The chemical problem at this site was to cover exposed leucine and alanine side chains while satisfying the charged groups and backbone atoms around them. The surface, formed mainly by two helices with adjoining strands and loops, belongs to a roadblock/LC7 domain-containing protein from Nocardiopsaceae.

Target sequence: MNKTGPPSTSPALSALLAEVPGVENVVLCTEGGMVHTLARGADRRGADQLSALGSFLFSGAGRIGSLTRYGAVDHVVIRLRGGGSLLVRPVGEFLRVVMLTRADTPLPRAAVALDRLVQELEGSLPARR

Starting nanobody: QVQLQESGGGLVQAGGSLRLSCAASGQTSGINFMGWFRQAPGKEREFVALIGWHRGRTYYADSVQGRFTISRDNAETTVYLQMNSLKPEDTAVYYCAAIMLRSGGSPELIDYWGQGTQVTVSS

Predicted structure:
Amino acid sequence: MNKTGPPSTSPALSALLAEVPGVENVVLCTEGGMVHTLARGADRRGADQLSALGSFLFSGAGRIGSLTRYGAVDHVVIRLRGGGSLLVRPVGEFLRVVMLTRADTPLPRAAVALDRLVQELEGSLPARR
Amino acid sequence: QVQLQESGGGLVQAGGSLRLSCAASGQTSGINFMGWFRQAPGKEREFVALIGWHRGRTYYADSVQGRFTISRDNAETTVYLQMNSLKPEDTAVYYCAAIMLRSGGSPELIDYWGQGTQVTVSS
Repeated sequence: MNKTGPPSTSPALSALLAEVPGVENVVLCTEGGMVHTLARGADRRGADQLSALGSFLFSGAGRIGSLTRYGAVDHVVIRLRGGGSLLVRPVGEFLRVVMLTRADTPLPRAAVALDRLVQELEGSLPARR
Repeated sequence: QVQLQESGGGLVQAGGSLRLSCAASGQTSGINFMGWFRQAPGKEREFVALIGWHRGRTYYADSVQGRFTISRDNAETTVYLQMNSLKPEDTAVYYCAAIMLRSGGSPELIDYWGQGTQVTVSS
């Protein structure tokens, strides 16, 4: 069998996309970069690449946080020369949400929407130590 | 592991109102979102409304904004959809959905769906 269905989507990620026009891709992944949930605009290969890159970026940012007295990294934002942005936020200890926006997406609006999604997801997780 | 029971569907005249209910049972302590999707004949299932279970943030499709209101009862793990100013275009099977982030060694986001309830809006 050489055909697979499209990547699965989540109602939560779909609701995020409905709130924030111009979102190119959103994935929920492990800290090791394995994809769990995809949203619009993703095929499996693109989702795998975004997850791997997001996990790598967040881990690298964590090492920078270790060099300072200001503690763990809260989130990563990468502004792209073409105008889009990549946002990475942790969900609990073991998950990451990675969002790629189009150039026409207001970054502050996207960031607030992502934060709201993460807050709801974390509400069911054990408290961080 | 989570069961969803919808109620409240039916036939209503255009301009009328209807209230849907969805009660969750089973292992409900991990639910992150609950809400409603709908599917009209010949169309794909579409988002209607969603409420975040812990912070209460609501989300609406543009087509229902201002006419529909989602609300919750945390004690009963129940979500409601108040539908006002109904139009024939709102005719669809309405599905309750619950979204759960299962934590552990292999965390995943799990969707649970109800069986659906028919809403028919006549002119």

All structures and binding outcomes described here were computed, and none was tested at the bench. Numbering runs sequentially along each chain and follows no antibody scheme.

In the starting model, the binder's CDR1 lay against target Leu117, Glu120 and Leu121, and its CDR2 backbone hydrogen-bonded to that same glutamate. CDR3 covered a hydrophobic patch comprising target Leu95, Leu121 and Leu125. Each mutant was compared with the parent sequence, the best design up to that point, and mutations were carried forward only where stated.

The first mutant, G105R, replaced a CDR3 glycine that had no persistent contact with the target. It was a better predicted binder and became the parent sequence. Arg105 rested against target Phe94, as binder Pro107 now did too. The long arginine side chain probably helped by covering an aromatic ring that glycine could not reach.

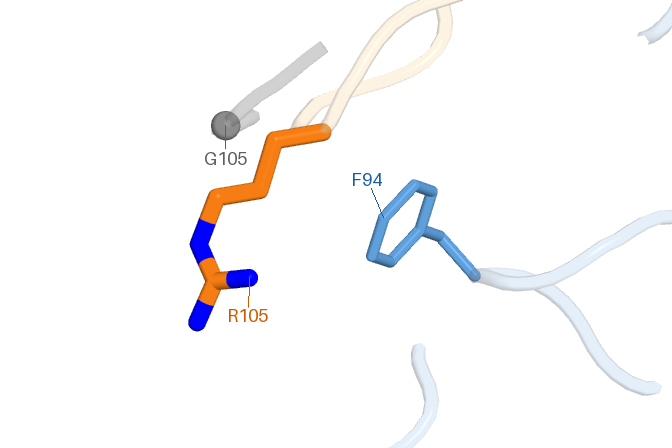
G105R beside target Phe94, with the old side chain in gray, the new one in orange and target residues in blue. These views use one predicted model apiece and draw its polar contacts as dashes; the description keeps to bonds found in a majority of the models.

R55G/I99A/R105G shortened CDR2 Arg55, which touched target Gln119 and Glu120, CDR3 Ile99, which touched target Ala12 and Leu13, and Arg105 over target Phe94. The calculation strongly disfavored this mutant. No reliable complex emerged, perhaps because packing was removed in several places at once.

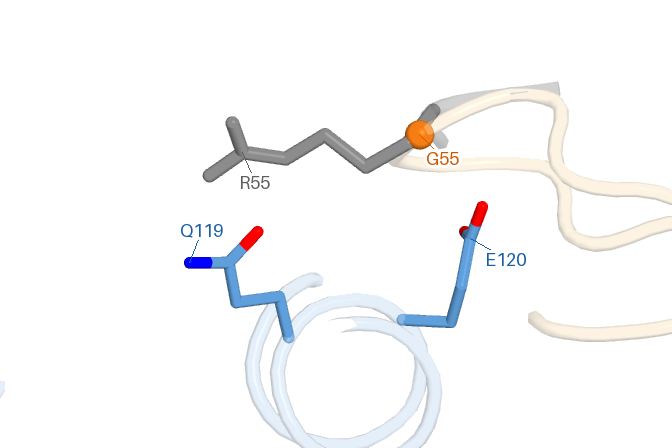
R55G overlaid on the parent's pose, near target Gln119 and Glu120.

L109I/D111E altered CDR3, where Leu109 contacted target Ser10, Leu13, His36 and Thr37, and Asp111 hydrogen-bonded to target Ser10 and the Ala12 backbone. The mutant came out behind in the prediction. Ile109 lost target Thr37, although Glu111 added contacts with target Pro11 and the Leu13 backbone. The earlier branching of isoleucine may have fitted less well, but the mutations were not separated.

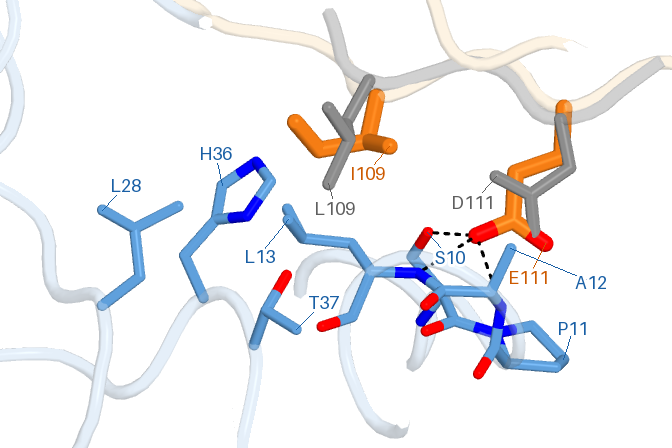
L109I/D111E with target Ser10 to Leu13, His36 and Thr37.

Y59W enlarged a CDR2 ring that lay on target Leu16 and Leu117. The result was a poorer predicted binder. Trp59 touched target Ala15, Arg116, Leu117 and Glu120 and hydrogen-bonded to Glu19, yet both it and binder Phe33 lost target Leu16. The broader contact did not clearly account for the decline.

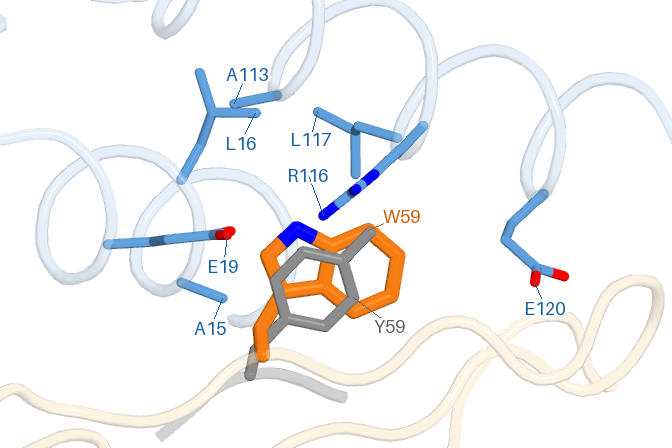
Y59W among target Ala15, Leu16, Glu19, Arg116 and Leu117.

In CDR3, R102S/P107K replaced an arginine that grazed target Leu125 and a proline that touched target Phe94 and Leu95 while its backbone bonded to His36. This pair was disfavored by the calculation. The binder shifted, Ser102 made no lasting contact, and Lys107 met target Leu95 and Leu125 but lost Phe94 and His36. A charged side chain may have been ill suited to this nonpolar patch.

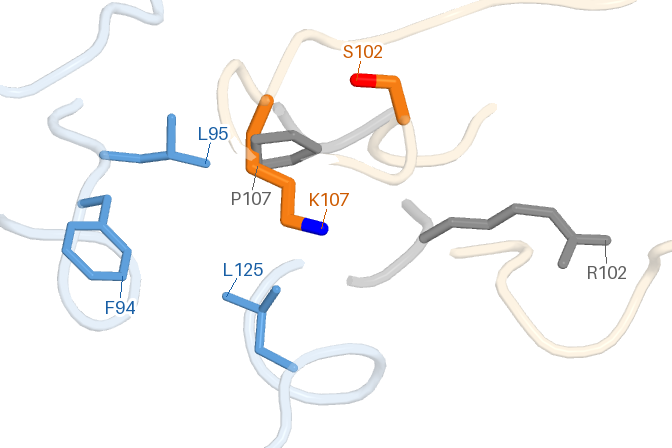
R102S/P107K near target Phe94, Leu95 and Leu125.

L109M substituted an unbranched side chain for the leucine against target Ser10, Leu13, His36 and Thr37. The prediction placed it behind the parent sequence. The binder moved, and Met109 touched only target Thr37 and Leu121, suggesting that the shape of leucine helped seat CDR3.

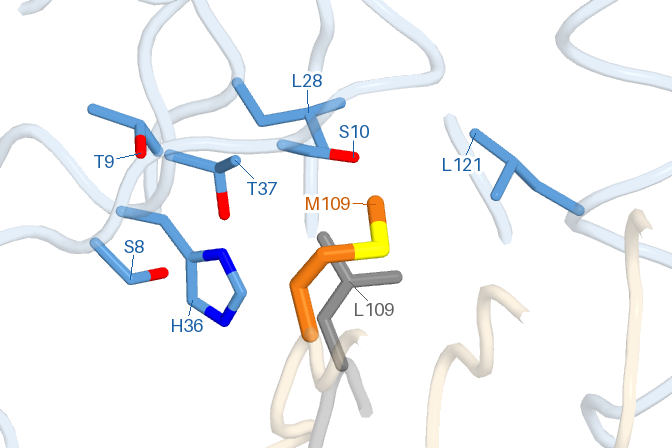
L109M with target Ser10, His36, Thr37 and Leu121.

G52Q/L101Y/L109P changed that leucine again, along with CDR2 Gly52, which brushed target Glu120, and CDR3 Leu101, which covered the target's leucine patch. It was a far poorer predicted binder. No dependable binding geometry was found; crowding by the larger residues and backbone restriction by proline were both possible causes.

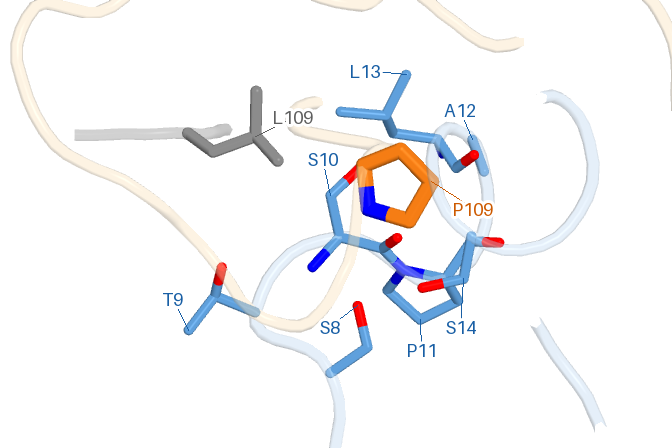
L109P overlaid on the parent's pose, beside target Ser8 to Ser14.

H54F/R57Y altered CDR2, where His54 touched target Gly123 and Arg57 lay close to the like charge of target Arg116. The mutant came out ahead in the prediction, and both mutations were kept. Phe54 extended to target Ser124, while Tyr57 lay along target Arg116 and Glu120 and bonded to the latter through its backbone. Relief of charge repulsion was a likely contributor.

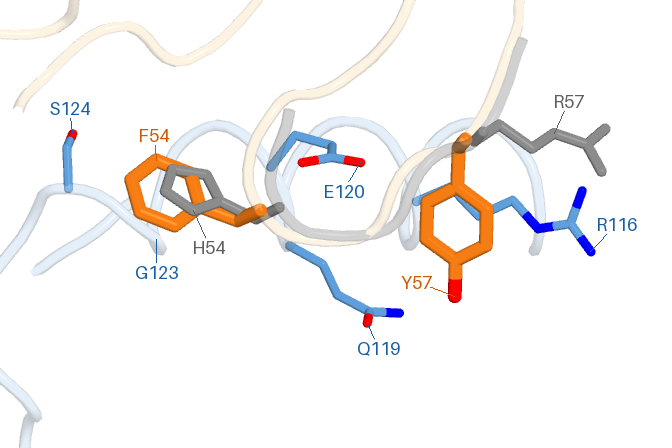
H54F/R57Y with target Arg116, Glu120, Gly123 and Ser124.

G52A/R105K added a methyl group to the glycine skirting target Glu120 and exchanged the arginine on target Phe94 for lysine. It fell far behind in the prediction. Ala52 pressed against target Glu120, binder Gly56 lost its backbone bond to that residue, and Lys105 scarcely reached target Phe94. Even a methyl may have disturbed the loop around the glutamate, though the lysine could also have contributed.

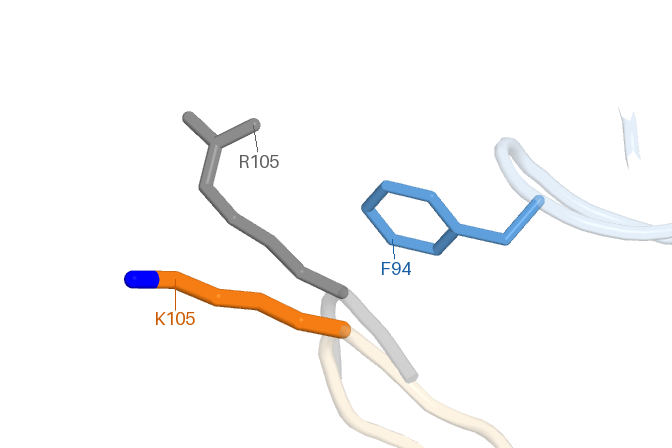
R105K beside target Phe94.

G52Y/L101A/R105Q replaced the same glycine and arginine, together with the leucine lying on target Leu121 and Leu125. This combination was heavily disfavored by the calculation. It yielded no trustworthy complex, plausibly because CDR2 was crowded while CDR3 lost packing.

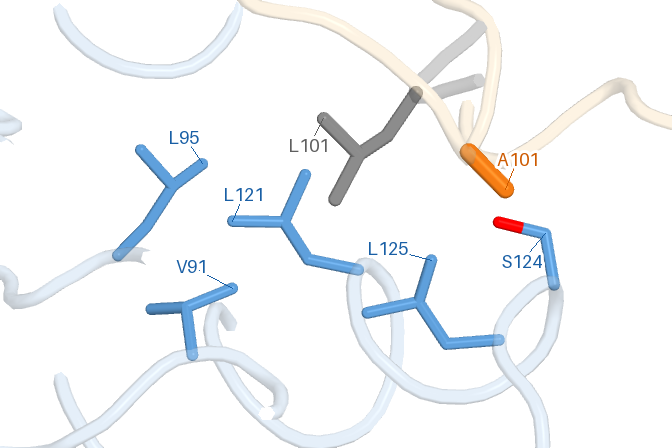
L101A overlaid on the parent's pose, near target Leu95, Leu121 and Leu125.

F54H/I99V/M100Q restored histidine beside target Gly123 and Ser124, trimmed the isoleucine on target Pro11 and Ala12, and replaced a CDR3 methionine without a regular partner. Predicted binding was essentially unchanged, and the parent sequence was retained. His54 kept the backbone bond to target Glu120, Val99 made only glancing contacts, and Gln100 made no stable ones. This tolerance suggested that Tyr57 mattered more than Phe54 in the earlier gain.

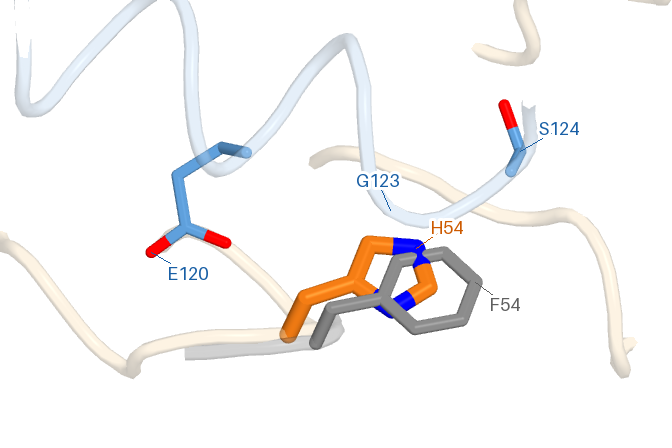
F54H with target Glu120, Gly123 and Ser124.

G52I changed only the glycine at the edge of target Glu120. The mutant was a much poorer predicted binder and could not be placed with confidence. Position 52 alone could therefore undo the modelled interface, probably because a side chain there intruded on the space where CDR2 held the glutamate.

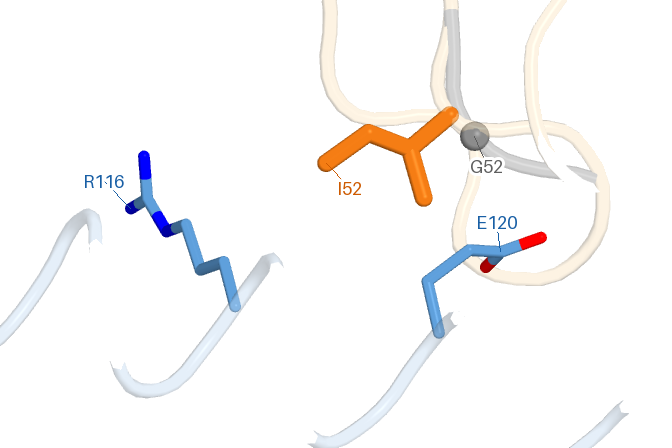
G52I near target Arg116 and Glu120.

S106T modified a CDR3 serine that had no consistent target contact. The calculation rated it about level with the parent sequence, and it was not adopted. Thr106 likewise found no partner, which presumably explained the indifference.

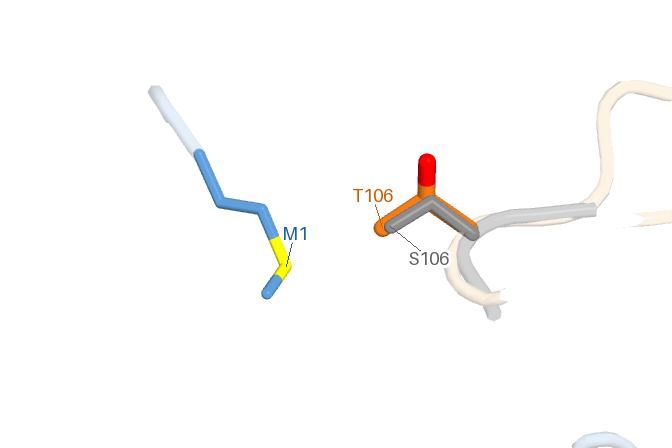
S106T with target Met1.

L101S put a small polar residue in place of the leucine that covered target Leu121 and Leu125 and bonded through its backbone to Ser124. The calculation disfavored it. Ser101 hydrogen-bonded to target Ser124 but left both leucines, and binder Pro107 slipped off target Phe94 and Leu95. A polar contact apparently could not replace hydrophobic burial.

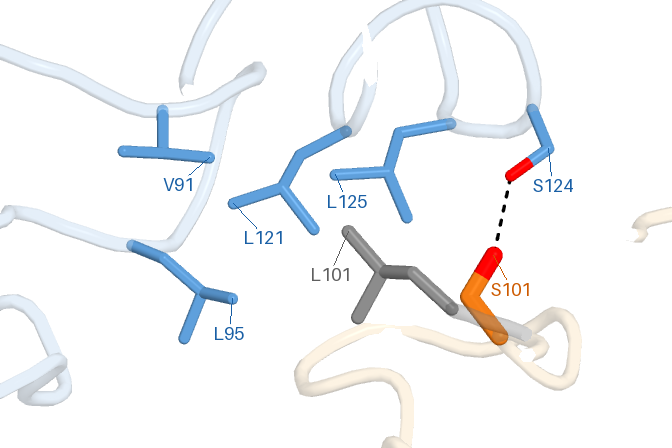
L101S among target Leu95, Leu121, Ser124 and Leu125.

G56Y/P107S replaced a CDR2 glycine bonded to target Glu120 and the proline on target Phe94 and Leu95. A poorer predicted binder resulted. Both positions kept their backbone hydrogen bonds, but Ser107 no longer reached target Phe94. Either the reduced packing or strain from replacing a loop glycine could have been responsible.

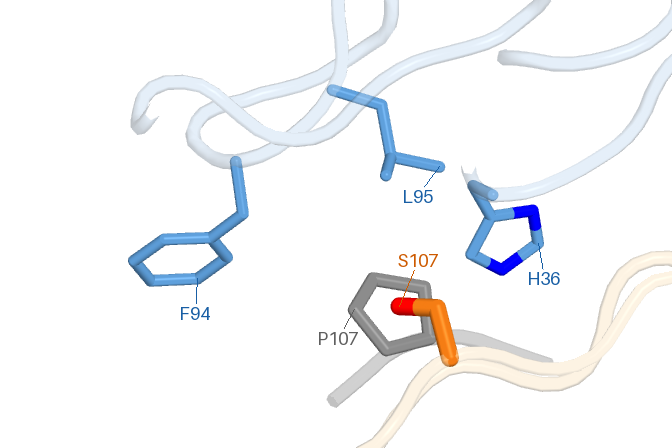
P107S beside target His36, Phe94 and Leu95.

Y59F/L101I/P107Y changed the tyrosine then touching target Glu19, the leucine on target Leu121 and Leu125, and the proline on target Phe94 and Leu95. Favored by the calculation, this mutant became the parent sequence. Phe59 added target Arg116 and Leu117, and Ile101 retained both leucines. Tyr107 kept the proline's contacts, added target Gly92 and Leu125, and hydrogen-bonded to the target Glu93 backbone, while binder Arg105 left Phe94. The wider coverage by Tyr107 offered a plausible explanation, although no mutation was tested alone.

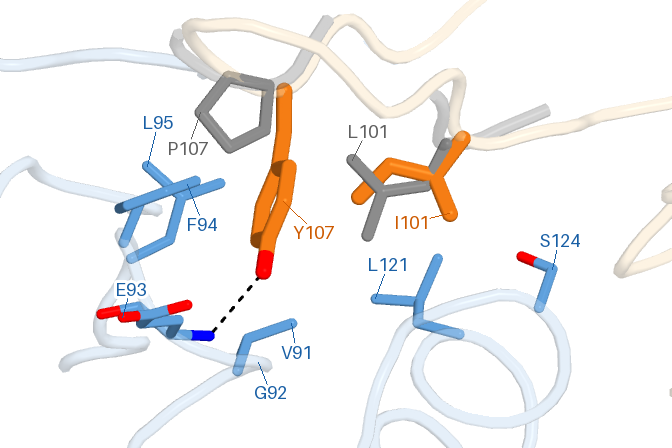
L101I/P107Y with target Gly92, Glu93, Phe94, Leu95 and Leu121.

N32Q/F54S lengthened CDR1 Asn32, which hydrogen-bonded to target Ser124 and the backbone of Glu120 and Leu121, and removed the ring over target Gly123 and Ser124. It came out behind in the prediction. Gln32 kept the bond to target Ser124 but lost those to the backbone, and Ser54 touched only target Glu120. The longer amide may have overshot its partners.

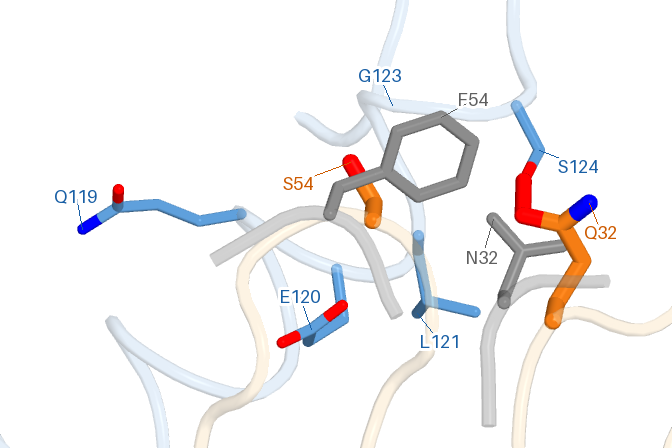
N32Q/F54S near target Glu120, Leu121, Gly123 and Ser124.

N32K exchanged the same hydrogen-bonding asparagine for a long, charged residue. This was a poorer predicted binder. Lys32 bonded to the backbone of target Leu121 and Gly123 but lost Glu120 and Ser124, suggesting that a flexible amine could not reproduce the geometry of the short amide.

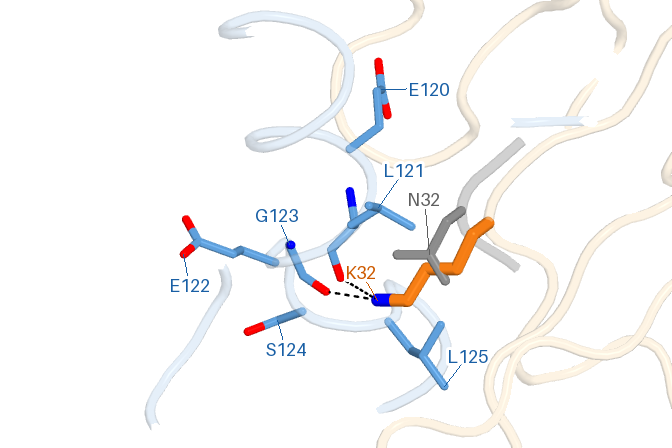
N32K beside target Glu120 to Leu125.

The best design overall thus carried H54F/R57Y/Y59F/L101I/G105R/P107Y. It was a far better predicted binder than the starting nanobody, and its interface was modelled with confidence.

Final sequence: QVQLQESGGGLVQAGGSLRLSCAASGQTSGINFMGWFRQAPGKEREFVALIGWFRGYTFYADSVQGRFTISRDNAETTVYLQMNSLKPEDTAVYYCAAIMIRSGRSYELIDYWGQGTQVTVSS

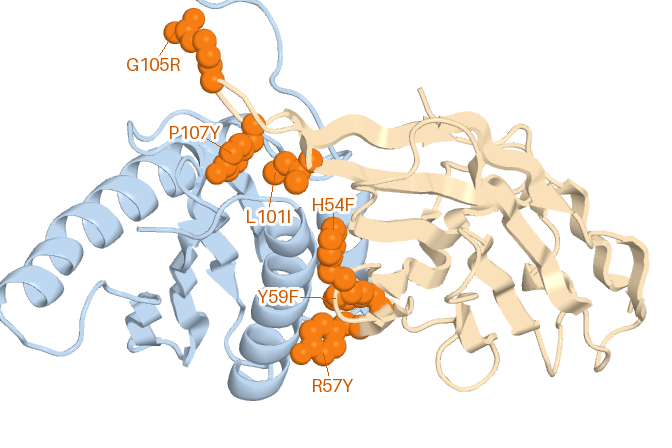
The final complex, with the target in pale blue, the binder in pale orange and the side chains that differ from the start as orange spheres.

Taken together, the predictions favored a binder that cradled target Glu120 with the backbone of CDR2 residues 53 to 57. That arrangement appeared to need glycine at binder position 52, since every mutant with a side chain there fell far behind. Nearby, the short amide of binder Asn32 was preferred, and Phe33 covered target Leu117 and Leu121. The favored binder presented neutral Tyr57 to target Arg116 and a single aromatic ring at position 59, while position 54 seemed to accept phenylalanine or histidine.

In CDR3, the predictions favored a branched aliphatic residue at 101 over target Leu121 and Leu125, leucine at 109 and, in combination, tyrosine at 107 against target Phe94 and Leu95. Binder Arg105 helped when introduced, though its contact did not persist, and position 106 tolerated threonine. The framework supplied contacts that were never varied, including aromatic packing on target Pro11, Ala15 and Ala18 and a salt bridge from binder Glu44 to target Arg40. The binder features to avoid, by these calculations, were any side chain at 52, longer residues at 32, tryptophan at 59, serine at 101, methionine at 109 and, less certainly, positive charge at 57 or 107.